# Fitting a minibinder to the helical face of VapC

The surface covered by our binder lay on the bacterial ribonuclease VapC, where neighbouring helices presented nonpolar side chains alongside charged ones. The binder was a 65-residue protein with three helices. Every structure and outcome here came from computation, and none was measured.

The target sequence: METSTTSDTVLGFDTGFFQRLYARDAQATTAWDDVRAERAVGAISCITLFELERLGLRGGVLPRDVAEGLVRSLPVTCRVVWLGADDGADRLHRAVRLAHGNGLAMADAIILTSLLDAGATTVYTTDSDFERYDGPVHVVQL

The starting binder: MKLSEEERAELIKDAYREFGLLLGKSPEALDKAFERIVKKHGLEKGSEEYELVKDIFDVFKKLNQ

The two are predicted to dock like this:
């Protein structure tokens, strides 16, 4: 049986995933190794870039310069889903419906919709709210 | 020799990609990646481009401690 292991496999990551990766969580590190080895494509929402930078400004778990490094690195290591003119209104429309139907907060709904649009079949998250989603994606809670 | 704007952009992209993919790895892995980037792009120690990559590297070294 033939396998297609690189360009077809997309792993979705939310903001919490990168906090766990920074803390060297074993599951997070393994998932990121798949991206580094090109066994999978990593995907994020542009909202995750916003949230990472905000965490750095707050200074708690994620130092500011660390957050800035991530924000500059992720667009060249991952597929980033933006809210651009071509897709943005439609993506937000679908995110609103996903939020309403699954009881998700706005940011979570935009993130999840974005990851689905990027083709993610597995989503790595620290947010138990993503387990409410009843669609065809495997949610890994770290 | 001074890099073109395109070559400089590729250098910056390559540095952020290489160091970002090593998140969660040892500081020694970052040291090796820095050496690979310097060699790959022909950077001379003390040049503007070398110092730029060194600044990016230093951020990621903090990340991986």
């Amino acid at each position: 049986m033939e396998t297609s292991t690189t360009s077809d496999t997309v792993l979705g990551f939310d903001t919490g995933f990168f906090q766990r990766l920074y803390a060297r969580d074993a599951q997070a590190t393994t998932a990121w190794d798949d991206v580094r080895a090109e066994r999978a494509v990593g995907a994020i929402s542009c909202i995750t870039l916003f949230e990472l930078e905000r965490l750095g400004l707050r200074g708690g778990v994620l130092p500011r310069d660390v957050a800035e490094g991530l924000v500059r690195s992720l667009p060249v290591t991952c597929r980033v889903v933006w809210l651009g003119a071509d897709d943005g209104a439609d993506r937000l429309h679908r995110a609103v419906r996903l939020a309403h139907g699954n009881g998700l907060a706005m940011a979570d709904a935009i993130i999840l919709t974005s990851l689905l649009d990027a083709g993610a079949t597995t989503v790595y998250t620290t947010d138990s709210d993503f387990e409410r989603y009843d669609g065809p994606v495997h949610v890994v809670q770290l | 020799m001074k890099l073109s704007e395109e070559e400089r952009a590729e250098l910056i992209k390559d540095a952020y990609r290489e160091f970002g993919l090593l998140l969660g790895k040892s500081p020694e892995a970052l040291d090796k990646a820095f050496e690979r980037i310097v060699k790959k792009h022909g950077l001379e120690k003390g040049s503007e481009e070398y110092e730029l990559v060194k600044d990016i590297f230093d951020v990621f070294k903090k990340l991986n401690q």

Each design was built on the best one so far, which I will call the reference, and was compared with it.

## 1. L23->V/K25->F

We began in a binder loop. Its L23 rested on target L21, W32 and L70, while its K25 formed a salt bridge with target D33 near the like-charged R36.

Predicted binding was about the same, so the reference stayed. V23 reached only target L21, F25 lay against D33 and R36, and binder Y16 lost its backbone hydrogen bond to target S73. Relief of charge repulsion may have offset the losses.

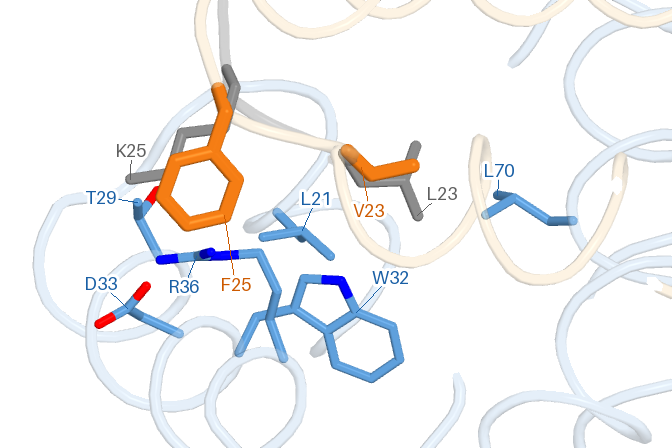
L23->V/K25->F beside target L21, W32, D33, R36 and L70, with old side chains gray, new ones orange and target residues blue. Dashes in these pictures mark polar contacts in a single prediction; the description keeps to bonds found in a majority of the models.

## 2. K25->Q/S26->P

In the same binder loop, K25 sat by target D33 and R36, and S26 had no lasting target contact.

The modelled interface improved, making this the reference. Q25 hydrogen-bonded to D33 and P26 stayed off the target, though binder L23 lost target L70. Glutamine plausibly kept a polar partner without repelling R36, and proline may have stiffened the loop.

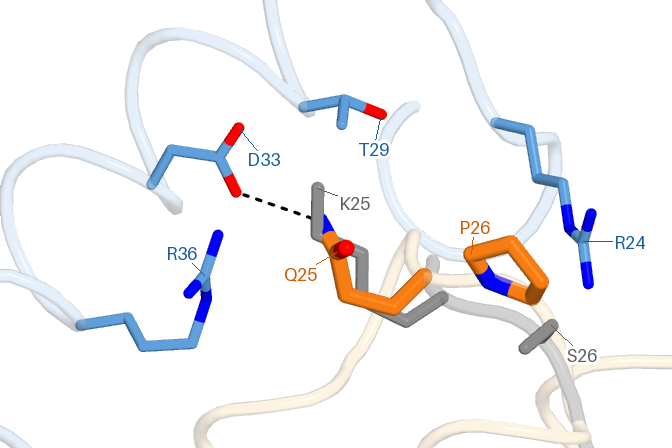
K25->Q/S26->P with target R24, T29, D33 and R36.

## 3. R17->K/L63->F

R17, in the binder's first helix, touched target V76 and T77 and hydrogen-bonded to the V76 backbone. L63, in its third helix, met target Y22 and V66.

This pair was predicted to strengthen binding and was carried forward. K17 only grazed its partners, but F63 added target L21 and L70. Binder F19 gained target G69 and S73, binder G20 made a backbone hydrogen bond to S73, and binder F60 left G69. The larger ring probably filled the nonpolar patch better, although neither substitution was tested alone.

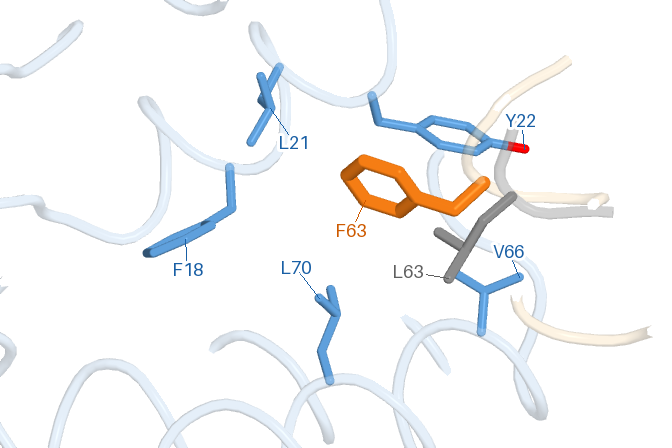
L63->F among target F18, L21, Y22, V66 and L70.

## 4. F19->Y/N64->S

Binder F19, in the first helix, lay against target G69, L70 and S73. Near the binder's end, N64 brushed target R24.

The modelled interface deteriorated sharply, and the pair was dropped. Y19 lost L70, while S64 made a backbone hydrogen bond to R24. A hydroxyl may have been costly beside nonpolar surface, though the serine could also have contributed.

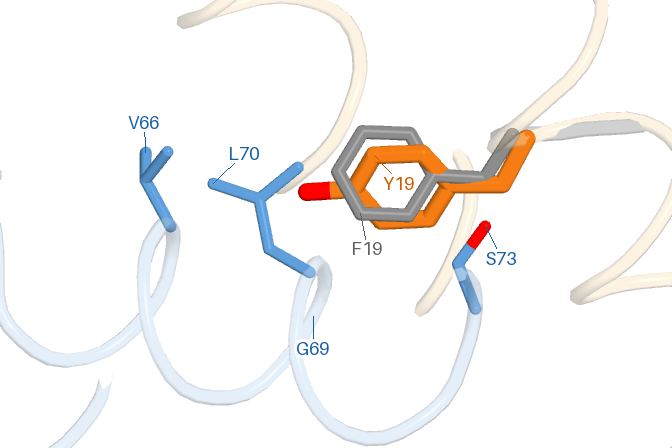
F19->Y with target V66, G69, L70 and S73.

## 5. H41->F/L52->A

Neither H41, in the binder's second helix, nor L52, in its third, had a persistent partner on the target.

The modelled interface improved greatly, and this became the reference. The new residues also stayed off the target, yet contacts shifted elsewhere. Binder K17 settled on target V76, binder F60 regained target G69, and binder L21 made a backbone hydrogen bond to target W32. The contacts that binder F19 and G20 had gained in design 3 disappeared. Repacking within the binder may have adjusted how its helices met the target.

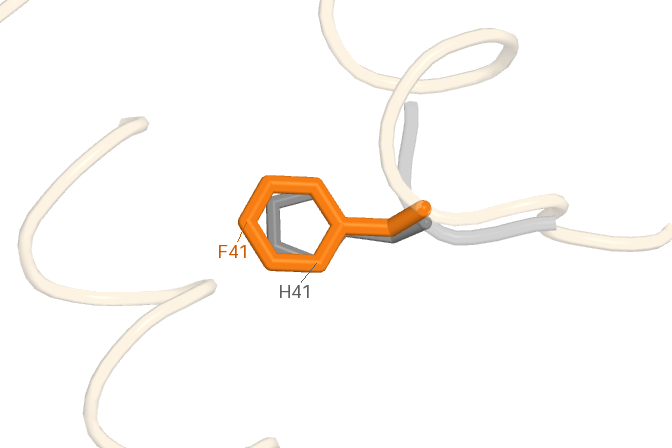
H41->F, with no target residue near enough to draw.

## 6. K13->R/D55->K

In the binder's first helix, K13 leaned on target V76; in its third, D55 had no regular target contact.

Predicted binding hardly moved, and the reference held. R13 still met V76, and K55 found no partner. Lysine and arginine both have long aliphatic stems, which probably served similarly against valine.

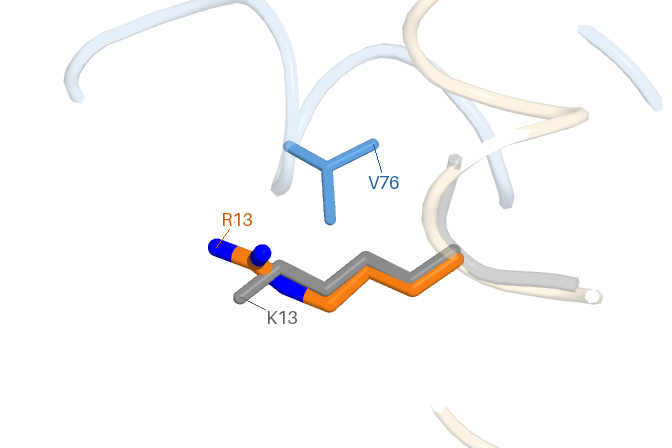
K13->R beside target V76.

## 7. M1->S/K13->R

Here the substitution of binder K13, which touched target V76, came with one at M1, the binder's unengaged first residue.

Together they were predicted to weaken binding greatly and were discarded. R13 kept V76 and S1 remained off the target, but the contact shifts of design 5 were reversed. Since R13 had been tolerated in design 6, suspicion fell on the serine, with no direct contact to explain it.

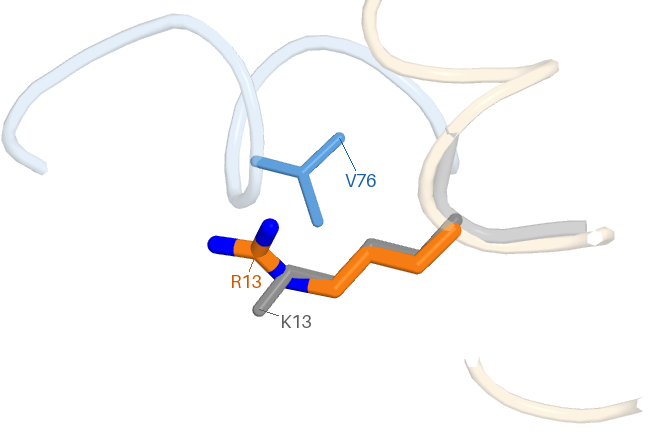
K13->R next to target V76.

## 8. M1->S/A29->E

Binder M1 and A29, the latter in the second helix, both lacked stable target contacts.

A large deterioration of the modelled interface left the reference in place. Neither new residue engaged the target. Binder G20 gained a backbone hydrogen bond to target S73, but binder K17, L21 and F60 lost their respective links to target V76, W32 and S73. The serine was again suspect, though never isolated.

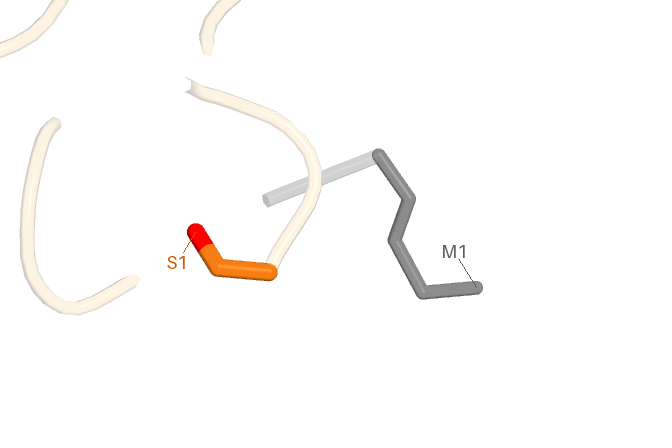
M1->S, with the old binder laid onto the new pose and no target residue near enough to draw.

## 9. Y16->F/L22->Q

Both positions lay in the binder's first helix. Y16 rested on target R72 and S73, with a backbone hydrogen bond to S73, and L22 skimmed target R36.

The pair was predicted to weaken binding severely and was rejected. The binder could not be placed reliably, so new contacts were unknown. Losing the tyrosine hydroxyl or making position 22 polar could each have mattered.

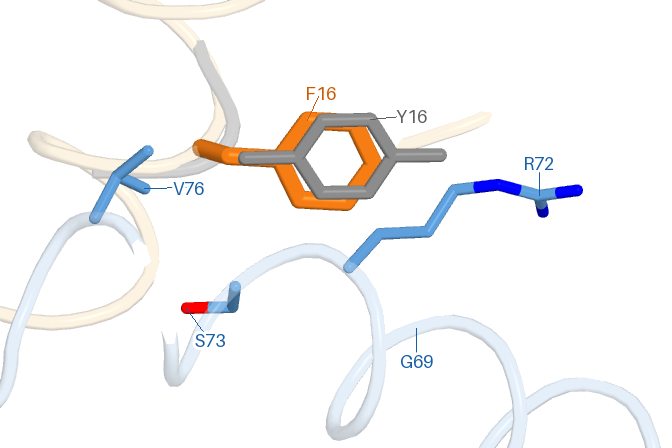
Y16->F, laid onto the earlier design's pose, with target G69, R72, S73 and V76.

## 10. P27->N/K32->E

P27 and K32 belonged to the binder's second helix, and neither held on to the target.

The modelled interface was about as good as before, and the reference remained. Both replacements stayed clear of the target, perhaps explaining the tolerance, while binder K62 picked up target P63.

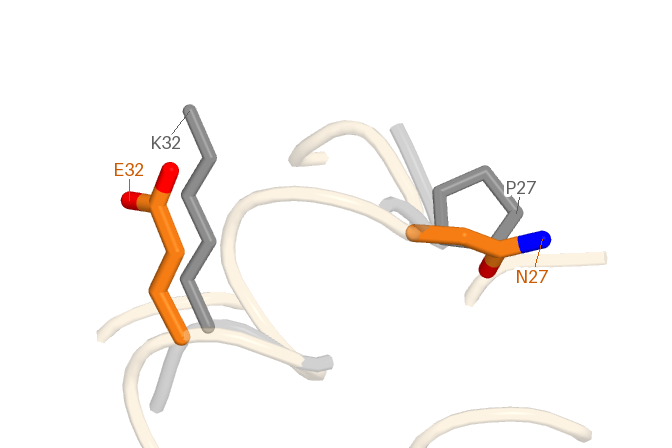
P27->N/K32->E, with no target residue close enough to show.

## 11. L23->Y/F63->I

Binder L23 touched target L21, W32 and L70. Binder F63 shared that patch, covering target L21, Y22, V66 and L70.

The modelled interface deteriorated badly, and neither substitution was kept. No dependable pose emerged. Tyrosine may have crowded the loop site, and isoleucine may have lacked the ring's reach.

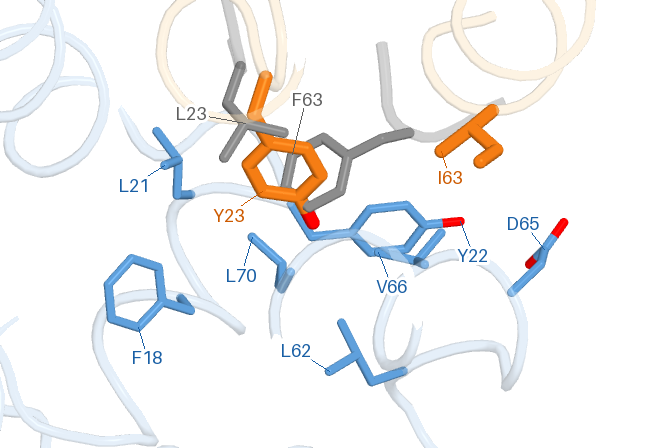
L23->Y/F63->I with target F18, L21, Y22, V66 and L70.

## 12. K62->E/F63->M

Binder K62 lay on target D65 and V66 and formed a salt bridge with D65. Its neighbour F63 occupied the nonpolar patch.

Much weaker binding was predicted, so the reference stood. E62 disengaged, and M63 kept only target Y22 and V66. Binder L23 lost target W32 and L70, and binder L21 lost its hydrogen bond to W32. Repulsion from D65 probably compounded the thinner packing.

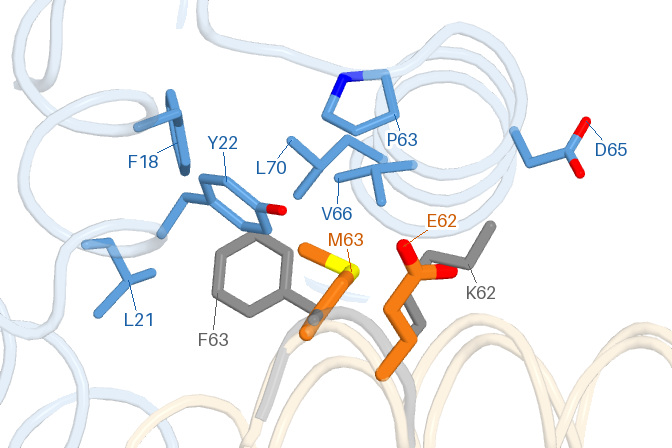
K62->E/F63->M with target L21, Y22, D65, V66 and L70.

## 13. K17->A/F63->Y

Binder K17 contacted target V76, while binder F63 sat against target L21, Y22, V66 and L70.

These substitutions were predicted to weaken binding substantially and were set aside. The pose was too uncertain to read. Burying a hydroxyl among leucines could have been costly, as could shortening the side chain that reached V76.

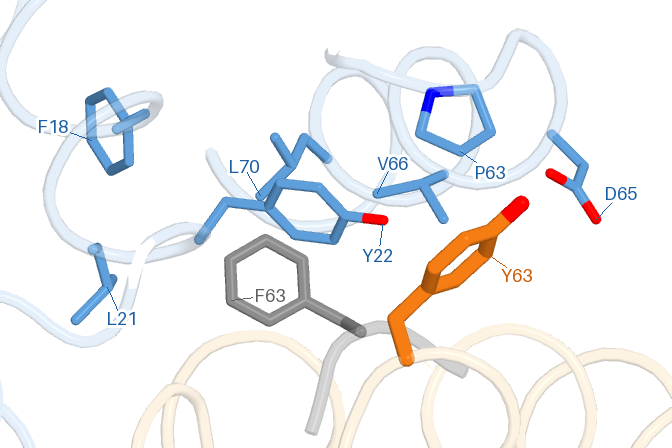
F63->Y, laid onto the earlier design's pose, with target L21, Y22, V66 and L70.

## 14. L21->M/F63->M

The binder's own L21, in its first helix, touched target V35, R36 and T77, with a backbone hydrogen bond to target W32. Binder F63 spanned the patch around target L70.

The modelled interface deteriorated markedly, and the reference was retained. M21 kept its packing, but the hydrogen bond moved to R36. M63 traded target L21 and L70 for G69. Binder L23 lost target W32 and L70, and binder V59 lost target D65. Both designs containing M63 thus loosened L23, suggesting that the ring supported the loop.

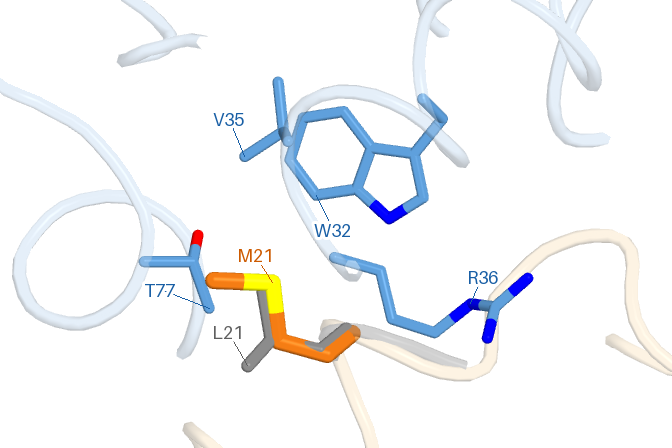
L21->M with target W32, V35, R36 and T77.

## 15. Q25->W/V59->H

By now, Q25 in the binder's loop rested on target R36, and V59 in its third helix touched target D65.

Predicted binding weakened greatly, and the pair was not adopted. W25 and H59 kept the same partners, so the contacts did not explain the loss.

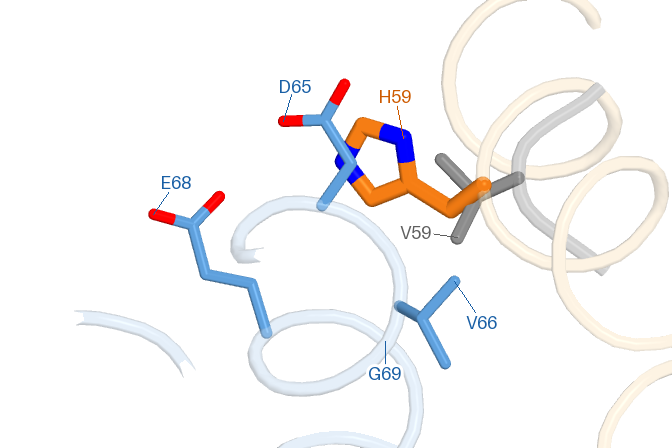
V59->H with target D65, V66, E68 and G69.

## 16. K17->R/V59->I

Binder K17 met target V76, and binder V59 met target D65.

The prediction for binding was essentially unchanged, and the reference stayed. R17 recovered target T77 and the hydrogen bond to the V76 backbone, while I59 remained on D65. Either basic residue appeared acceptable at position 17, which indirectly pointed to F63 as the source of the gain in design 3.

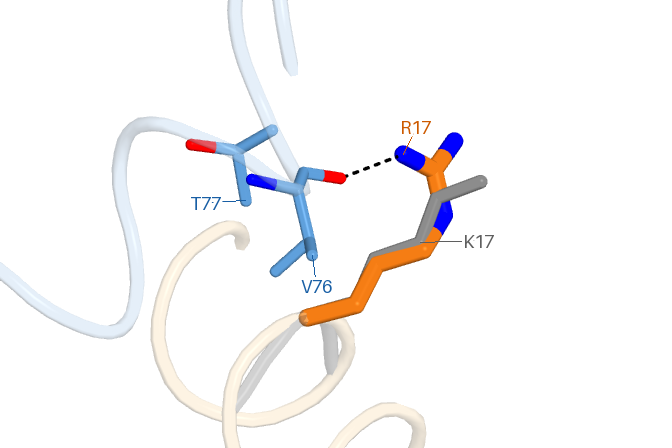
K17->R with target V76 and T77.

## 17. Y16->S/Q65->K

Binder Y16 lay across target R72 and S73, and the binder's terminal Q65 made a backbone hydrogen bond to target R24.

The modelled interface deteriorated steeply, and the design was dropped. It had no trustworthy pose. Serine probably could not replace the ring's packing, and lysine may have been repelled by R24.

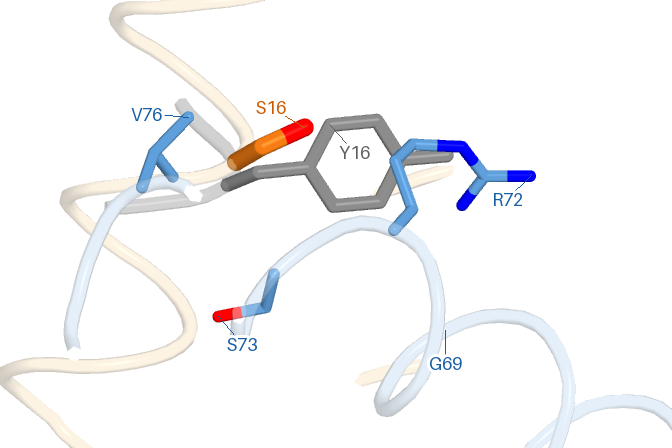
Y16->S with target G69, R72, S73 and V76.

## 18. L21->R/F63->L

Binder L21 nestled against target V35, R36 and T77, and binder F63 against target L21, Y22, V66 and L70.

The pair was predicted to weaken binding drastically and was not retained. The binder's placement was unresolved. Arginine would have brought positive charge beside R36, while leucine presumably gave up the ring's wider coverage.

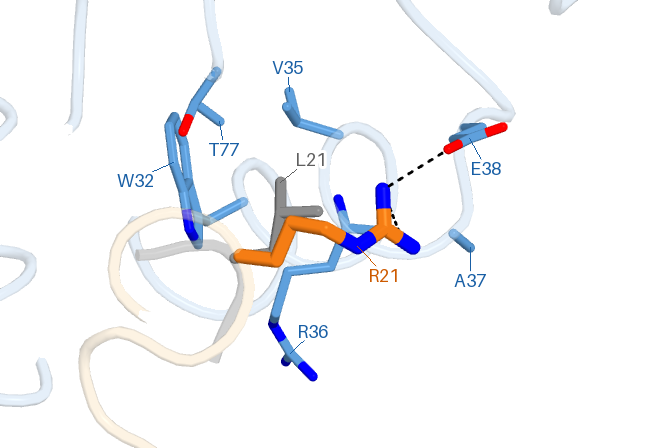
L21->R with target W32, V35, R36 and T77.

## What the predictions favored

The best overall was design 5, whose confidently modelled interface was far better than the starting one. It carried R17->K/K25->Q/S26->P/H41->F/L52->A/L63->F.

Its sequence: MKLSEEERAELIKDAYKEFGLLLGQPPEALDKAFERIVKKFGLEKGSEEYEAVKDIFDVFKKFNQ

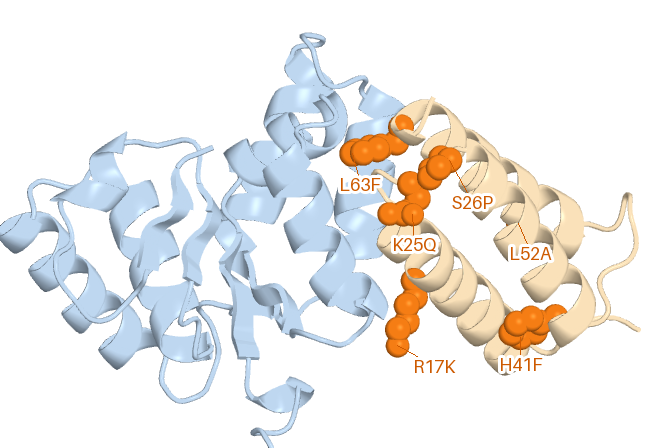
The whole final complex, with the target pale blue, the binder pale orange and side chains that differ from the start as orange spheres.

So what did this target want? Substitutions came in pairs, so lessons about single positions were inferences. The predictions favored phenylalanine at binder position 63 and leucine at 23, together covering target L21, Y22, W32, V66 and L70. They also favored keeping binder Y16 against target R72 and S73, and binder L21 against target V35, R36 and T77. Binder F60, never varied, covered target G69 and S73.

Around this core, they favored a positive charge at binder position 62 facing target D65, long basic side chains at 13 and 17 over target V76, and a branched aliphatic residue at 59. In the binder's loop they preferred neutral Q25 with P26, and away from the interface, F41 with A52.

The changes to avoid, on this evidence, were replacing binder F63, Y16 or L21, reversing the charge at 62, and adding a hydroxyl at 19. Tyrosine at 23, tryptophan at 25 with histidine at 59, and even serine at the binder's first position also accompanied large predicted losses.